Mutating a nanobody against a Paenibacillus transcriptional regulator

The target was a helix-turn-helix transcriptional regulator from Paenibacillus.

Target sequence: MNTEYDEQPVPMTTMDQVIHSFADHYQLTKRESEIMNLMVVYGYSNKELASHCMISEKTVKNHIEKIRNKVGAGSTRKLLSSFIVHQFTAQ

Starting nanobody, numbered sequentially along the chain: QVQLVESGGGLVQAGGSLRLSCAASGYTSSITAMGWYRQAPGKERELVAGISLSDGSTYYADSVKGRFTISRDNAKNTVYLQMNSLKPEDTAVYYCAASTTGYGPKTYWGQGTQVTVSS

This is the structural model for those sequences.
């Protein structure tokens, strides 16, 4: 819709840059950042994460728990919300 | 596009060894993990072993720990599965897989190689 009415003329922060900034802020490992990217940007389920990363679903759940602990998020929904908020505060 | 070519399968007696190879070509710079799945007739495909191309960490299914070793060569486009102390229950088609994150995450699959372990 927006391409019919106007163009986005300025450089935009890529999702890769947002993931990097979030990972630096909360000191996520490279694996944890990969899982965040797949979960947030591509909507992967735990089963899809396990298949893509070639690890067990148990290990996926462990990684997500570690990410939540580092971020201070009591649920996956709150973890995703924290990522969205970071995009607006980290500019 | 990533293409995967497996080799090294075959018929072997129980207690024997085989070494599988998987060569990746195409847009290989976006590969973040490679590994091996297997599928026996009438069963679901299962992850056997995986290796991260970012840090070299490995994963093994409990059924193969201590018997199978995944590795990659210095060129980083080829992974191997060394299978020792083979058992009849290891009989399956073995598939190489590679996962990418570049232009959207994808998993690529080889055509598979048959491993048959006779008693």
């Amino acid at each position: 819709m927006n391409t019919e009415y106007d163009e986005q003329p300025v450089p935009m922060t890529t999702m890769d840059q947002v993931i990097h900034s979030f990972a630096d802020h909360y000191q996520l490992t490279k694996r944890e950042s990969e899982i965040m990217n797949l979960m947030v940007v591509y909507g992967y389920s735990n089963k899809e994460l396990a298949s893509h990363c070639m690890i067990s679903e148990k290990t996926v759940k462990n990684h997500i728990e570690k990410i939540r602990n580092k971020v201070g998020a009591g649920s996956t929904r709150k973890l995703l919300s924290s990522f969205i908020v970071h995009q607006f505060t980290a500019q | 596009q990533v293409q995967l070519v497996e080799s090294g399968g075959g018929l072997v007696q129980a207690g024997g060894s085989l070494r599988l190879s998987c060569a990746a070509s195409g847009y290989t710079s976006s590969i973040t993990a490679m590994g091996w799945y297997r599928q026996a007739p009438g069963k679901e495909r299962e992850l056997v072993a995986g290796i991260s191309l970012s840090d070299g960490s490995t994963y093994y299914a409990d059924s193969v720990k201590g018997r199978f070793t995944i590795s990659r060569d210095n060129a980083k486009n080829t992974v191997y599965l060394q299978m020792n102390s083979l058992k009849p229950e290891d009989t399956a088609v073995y598939y190489c897989a590679a996962s990418t994150t570049g232009y959207g995450p994808k998993t690529y699959w080889g055509q598979g190689t048959q491993v048959t372990v006779s008693s």

All structures and changes in binding described here were predicted, and none was measured.

The first candidate, p.Gly35Lys, was predicted to bind far worse than the starting design. Gly35, in the binder's CDR1, had only grazed the target's Met54, and with lysine there no reliable complex emerged. A glycine with so little contact can look like spare room, but a long, charged side chain probably could not fit beside the methionine.

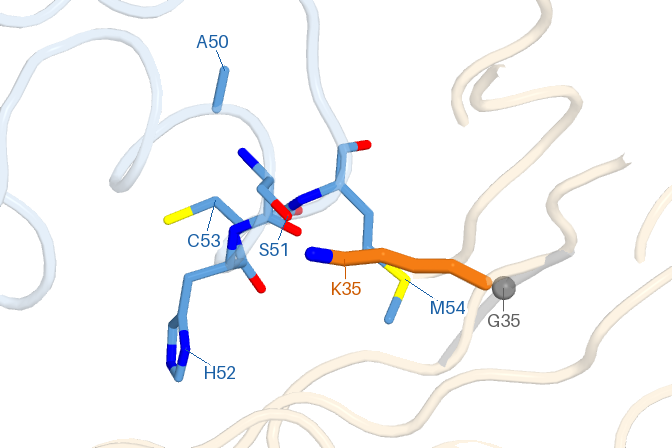
The p.Gly35Lys variant laid onto the earlier pose near target residues Ala50 to Met54, with the old side chain gray, the new one orange and the target's residues blue. These views use one predicted model apiece and draw its polar contacts as dashes; some don't hold up in repeat predictions, and the text doesn't count them.

Next came p.Gly50Tyr, which was expected to bind much more weakly than the running best, still the starting design. Gly50, in CDR2, also lay in faint contact with the target's Met54, and the variant could not be placed with confidence. The ring may have filled space that the target needed.

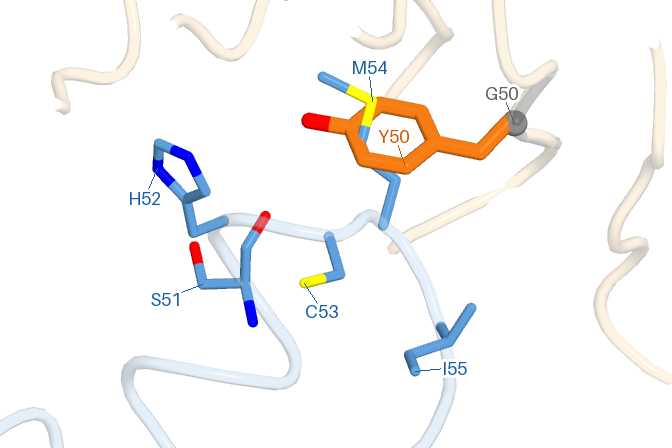
The p.Gly50Tyr variant laid onto the earlier pose beside target residues Ser51 to Ile55.

Following p.Thr107Arg, the modelled complex was more stable. In CDR3, Thr107 had just brushed the target's His52, whereas arginine hydrogen-bonded to the backbone of target Ser51. Its length and hydrogen-bond donors plausibly suited an exposed carbonyl beyond threonine's reach. This candidate became the running best.

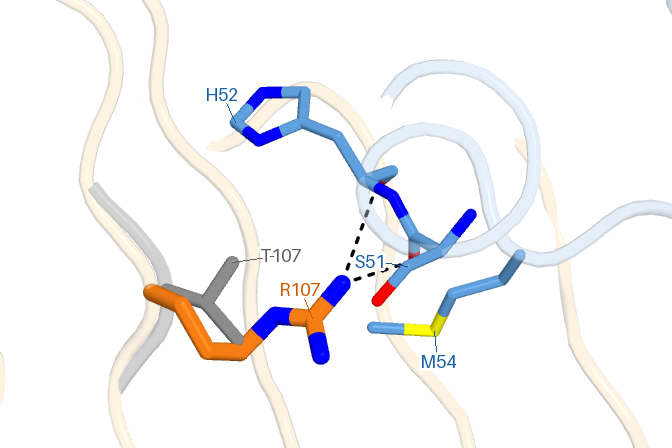
The p.Thr107Arg site with target Ser51, His52 and Met54, the old binder laid onto the new pose.

According to the prediction, p.Gly50Met bound far worse than the running best. The glycine's light contact with target Met54 gave way to a complex with no dependable pose. Since flexible methionine fared like the rigid tyrosine ring, bulk itself was the likely problem at this position.

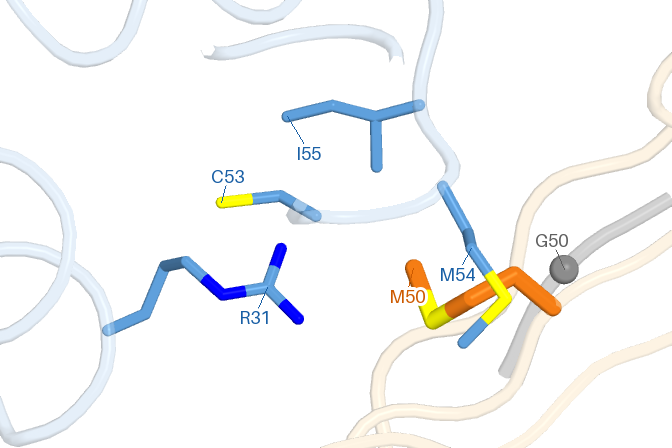
The p.Gly50Met site with target Arg31, Cys53, Met54 and Ile55.

Modeling suggested that with p.Thr101Leu/p.Gly104Tyr/p.Arg107Leu, all in CDR3, the binder roughly retained its affinity. Leu101 packed against target Leu38, which threonine had only skimmed along with Asn37 and His52. Tyr104 made no lasting contact where glycine had grazed target Tyr42, and Leu107 gave up the hydrogen bond to Ser51. Elsewhere, binder Ser54 bonded to target Glu34 and binder Ala97 settled against Met54, while Pro105 lost its packing on target Tyr44. Gains and losses may have cancelled, and the running best was unchanged.

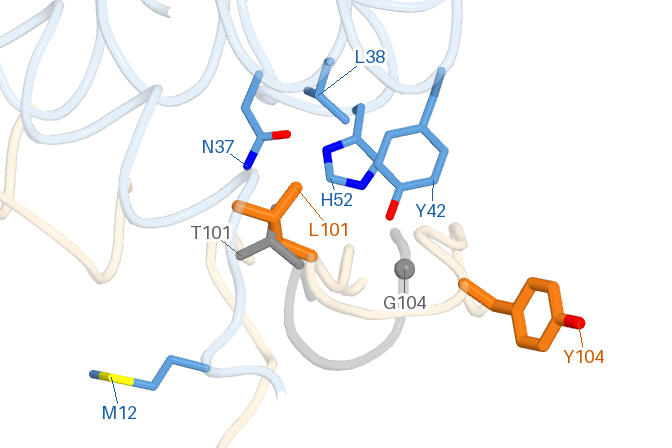
The p.Thr101Leu and p.Gly104Tyr sites with target Met12, Asn37, Leu38, Tyr42 and His52.

When p.Ala33Pro/p.Ser54Ala/p.Ser99Gly was compared with the running best, its predicted binding was far worse. In the binder, Ala33 of CDR1 had lightly touched target residues His52 to Met54, Ser54 of CDR2 had rested on Lys30, and Ser99 of CDR3 had packed on His52 and bonded to its backbone. No convincing pose remained. Losing the Ser99 hydroxyl or constraining CDR1 with proline could each have mattered, but the mutations were not tested separately.

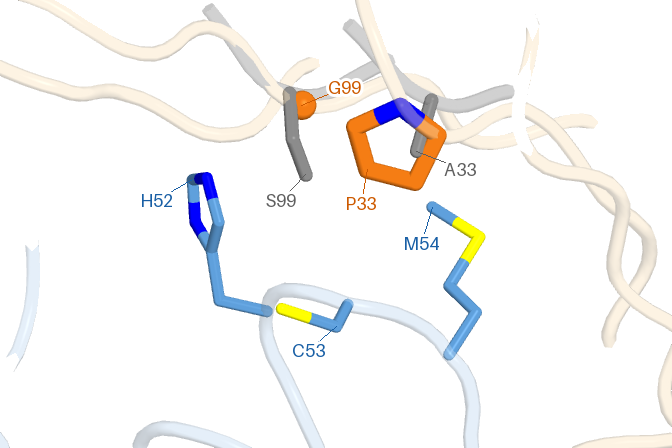
The p.Ala33Pro and p.Ser99Gly sites with target His52, Cys53 and Met54.

The p.Ala97Tyr candidate was computed to bind more strongly than the running best. Ala97, in CDR3, had hardly reached target Met54. Tyrosine packed against both His52 and Met54 and hydrogen-bonded to the backbone of Ser51 and His52, so it seemed to suit a patch offering both nonpolar surface and exposed backbone. Binder Ser54 gained a bond to target Glu34, and binder Tyr59 and Thr101 gained packing on Met54 and Glu34 respectively. Although Arg107 lost its bond to the Ser51 backbone, this became the running best.

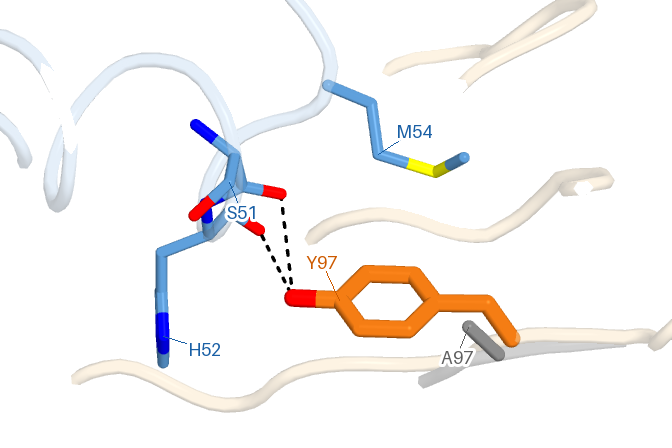
The p.Ala97Tyr site with target Ser51, His52 and Met54.

After p.Tyr97Pro, the complex was predicted to be less stable. Proline still packed on target Met54 but supplied neither the hydrogen bonds nor the packing on His52. Arg107 picked up contacts with Ser51 and His52, but the binder's framework Tyr37 lost its bond to the Ser51 backbone, and the new Ser54 and Tyr59 contacts disappeared. Nonpolar contact with Met54 alone was apparently a poor substitute for tyrosine.

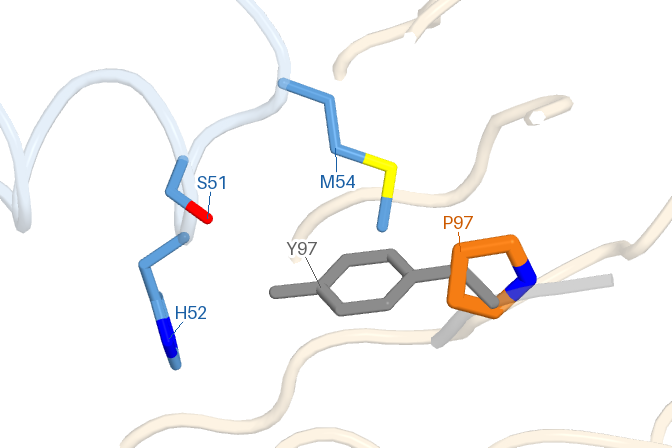
The p.Tyr97Pro site with target Ser51, His52 and Met54.

The prediction had p.Gly102Arg binding worse than the running best. This CDR3 position barely met target Asp16 as either glycine or arginine, so the opposite charges produced no salt bridge. The contacts did not explain the decline.

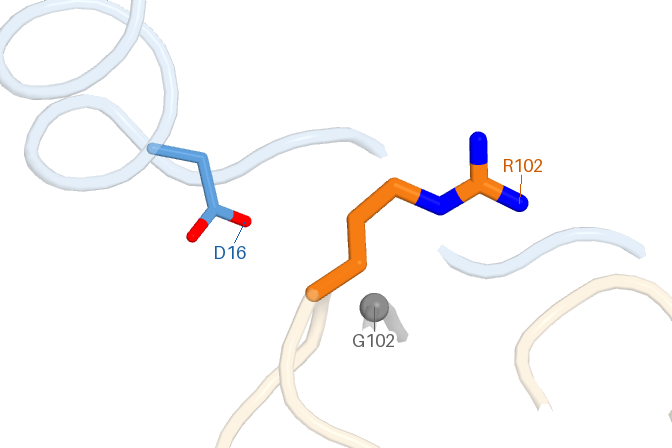
The p.Gly102Arg site with target Asp16.

With p.Tyr97Phe, modeling indicated a large loss of affinity. Tyrosine had bonded to the backbone of target Ser51 and His52, and without its hydroxyl no trustworthy pose was found. Alanine and proline also lacked that group yet still gave poses, so the missing bonds were probably only part of the cost. A large ring may be tolerable here only if its tip can satisfy the polar backbone it covers.

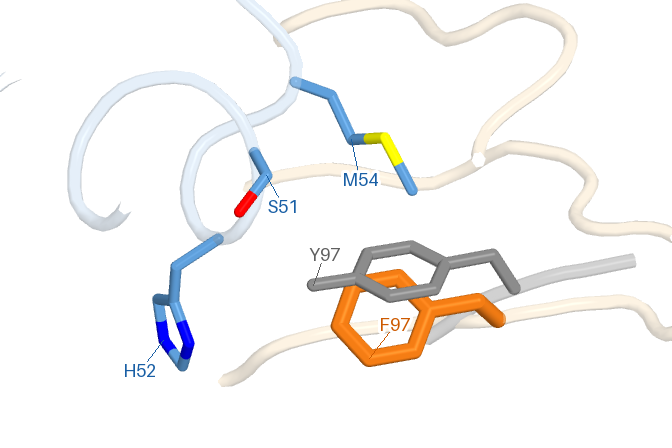
The p.Tyr97Phe site with target Ser51, His52 and Met54.

Set against the running best, p.Thr28Ile/p.Tyr103Pro/p.Arg107Ile was judged far worse in predicted binding. Thr28, in CDR1, had made no consistent contact. Tyr103, in CDR3, had skimmed target Thr13, Asp16 and Tyr42, and Arg107 had skimmed Ser51 and His52. Such light contacts hardly explained why the variant could not be positioned reliably. Proline might have distorted CDR3, though nothing isolated its effect.

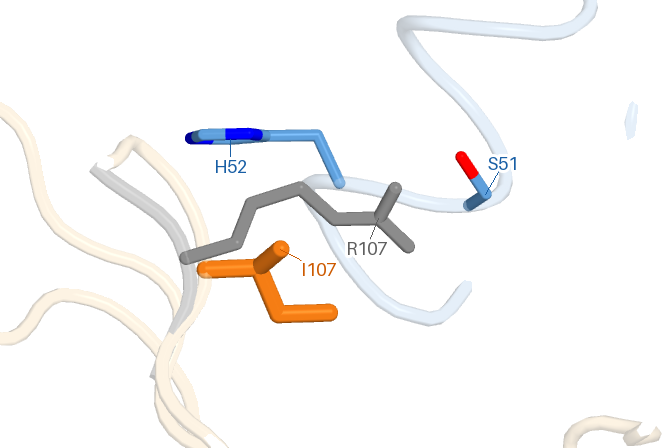
The p.Arg107Ile site beside target Ser51 and His52, the variant laid onto the earlier pose.

The p.Thr28Ile/p.Ala33Asn/p.Gly102Gln binder was expected to bind more strongly than the running best. Asn33 kept alanine's packing on target Cys53 and added hydrogen bonds to Arg31 and Glu34, a natural role for an amide that both donates and accepts. Ile28 still made no steady contact, and Gln102 only grazed target Asp16 and His20. Binder Thr32 and Thr101 gained bonds to Glu34, while Thr32 lost its packing there and Ser54 lost its bond. Framework Leu47 also came to rest on target Ile55. Asn33 offered the most visible explanation, but the gain belonged to the set, which was carried forward whole as the running best.

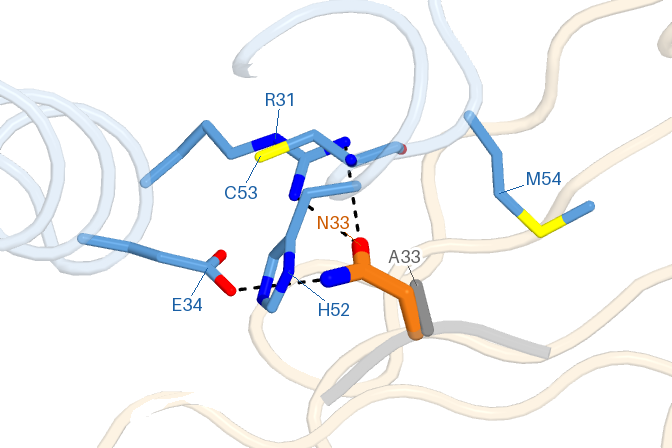
The p.Ala33Asn site with target Arg31, Glu34, His52, Cys53 and Met54.

Following p.Pro105Ser, the computed complex was less stable. This CDR3 proline had packed against target Leu38, Tyr42 and Tyr44. Serine hydrogen-bonded to both tyrosines but kept the packing only on Tyr42. Nearby, binder Tyr103 lost its packing on Asp16 and Gly104 its backbone bond to Tyr42. The new bonds apparently could not replace a ring that fitted a hydrophobic patch and may have held the loop in shape.

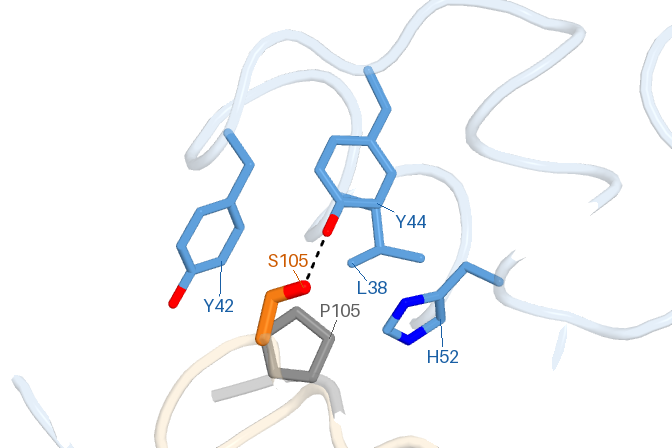
The p.Pro105Ser site with target Leu38, Tyr42, Tyr44 and His52.

According to the model, p.Asn33Ala/p.Met34Glu/p.Tyr97Ala bound worse than the running best. Ala33 kept the Cys53 contact but lost the bonds to target Arg31 and Glu34, and Ala97 was left just touching Met54. Binder position 34, in CDR1, grazed Met54 before and after. Tyr37 lost contacts with Ser51 and Met54, and Leu47 with Ile55, while Thr32 regained packing on target Glu34 and Arg107 its bond to the Ser51 backbone. The result was consistent with Asn33 and Tyr97 being useful, though a charge at the usually inward-facing position 34 could also have hurt.

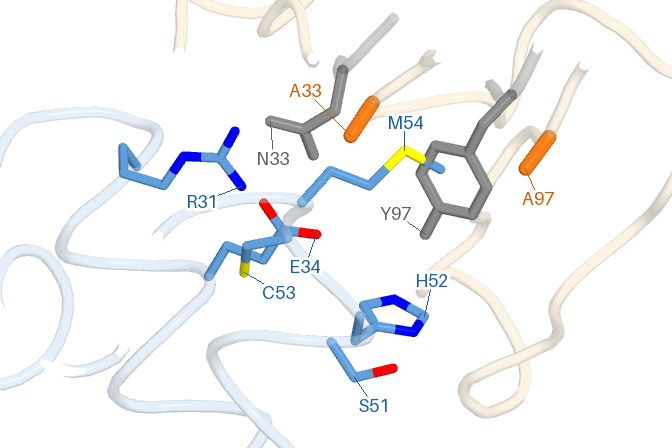
The p.Asn33Ala and p.Tyr97Ala sites with target Arg31, Glu34 and Ser51 to Met54.

Modeling suggested that p.Tyr59Asp/p.Tyr97Lys/p.Pro105Ser cost the binder affinity. In CDR2, Tyr59 had packed on target Ile55 and Ser56. Aspartate kept the Ile55 contact and bonded to the Ser56 backbone and to the target's Thr59. Lys97 bonded to Ser51 and packed on Met54 but left His52, and Tyr37 lost a bond to Ser51. Ser105 again traded packing for bonds to the target's tyrosines. Because that mutation was unfavorable alone, the other two could not be judged individually.

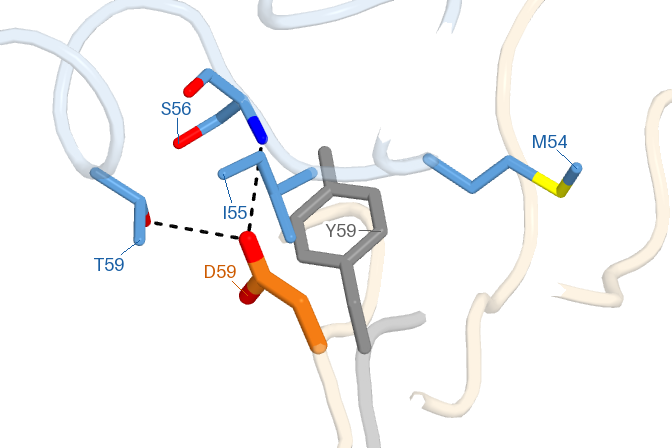
The p.Tyr59Asp site with target Met54, Ile55, Ser56 and Thr59.

The predicted binding of p.Gly35Gln/p.Tyr103Lys/p.Gly104Ile was far worse than that of the running best. Binder Gly35 had grazed target Met54, Tyr103 had packed on Asp16, and Gly104 had bonded through its backbone to Tyr42. The variant had no credible pose. Crowding at position 35 would echo the lysine result, although the CDR3 mutations may have contributed.

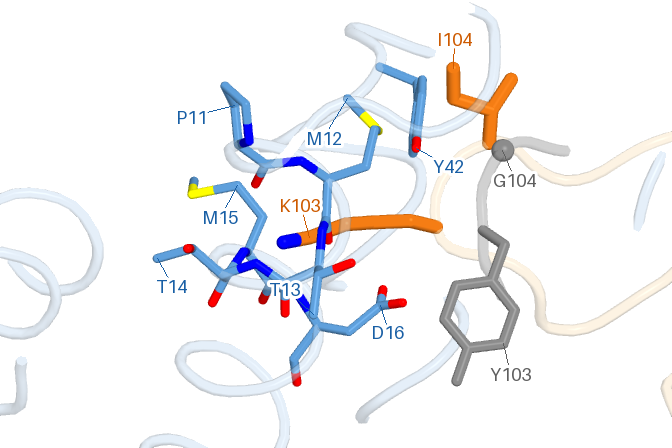
The p.Tyr103Lys and p.Gly104Ile sites near target Pro11 to Asp16 and Tyr42, the variant laid onto the earlier pose.

The p.Met34Phe candidate was predicted to bind about as strongly as the running best. Either residue only brushed target Met54. Binder Asn33 gained packing on Met54 and Ser99 a further bond to His52, without a clear benefit. The position seemed to tolerate another hydrophobic side chain, and methionine was kept.

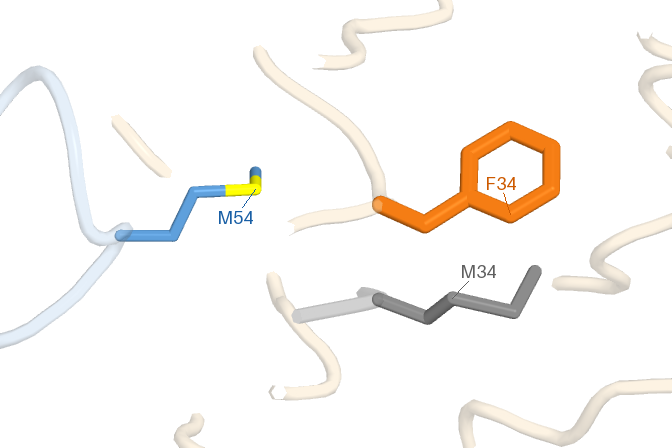
The p.Met34Phe site with target Met54.

The best design overall was therefore p.Thr28Ile/p.Ala33Asn/p.Ala97Tyr/p.Gly102Gln/p.Thr107Arg. It was predicted to bind far better than the starting nanobody, with moderate confidence in the modelled interface.

Final sequence: QVQLVESGGGLVQAGGSLRLSCAASGYISSITNMGWYRQAPGKERELVAGISLSDGSTYYADSVKGRFTISRDNAKNTVYLQMNSLKPEDTAVYYCYASTTQYGPKRYWGQGTQVTVSS

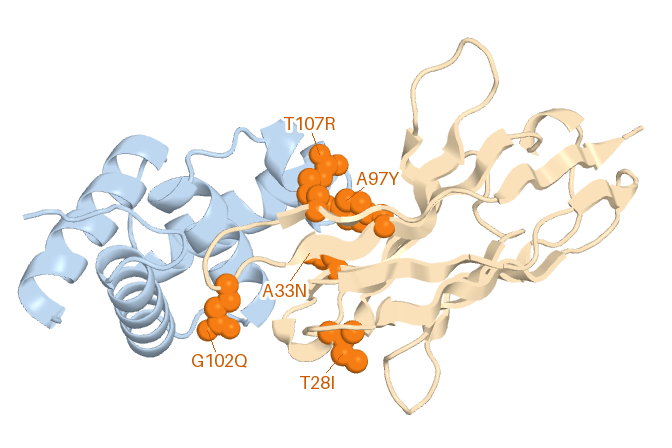
The whole final complex, with the target pale blue, the binder pale orange and the side chains that differ from the start as orange spheres.

The predictions favored a binder built around the target's stretch from Ser51 to Ile55, pairing hydrogen bonds to its backbone with packing on His52 and Met54. Tyrosine at binder position 97 did both. It was supported by Tyr37, Ser99, Thr100 and Arg107 as hydrogen-bonding partners, and by Leu47 and Tyr59 packing on Ile55. On one flank, the target's Arg31 and Glu34 were met by small polar side chains, with Asn33 reaching both and Thr32 and Thr101 bonding to Glu34, though Asn33 was never tested alone. On the other, Leu38, Tyr42 and Tyr44 favored the nonpolar ring of Pro105 over serine. Ile28 and Gln102 were carried along without evidence of their own worth.

The predictions argued against large side chains at binder Gly35 and Gly50, against replacing Tyr97, even with phenylalanine, and against arginine at position 102 despite the nearby target Asp16. They also disfavored giving up close hydrophobic packing at position 105 for extra hydrogen bonds.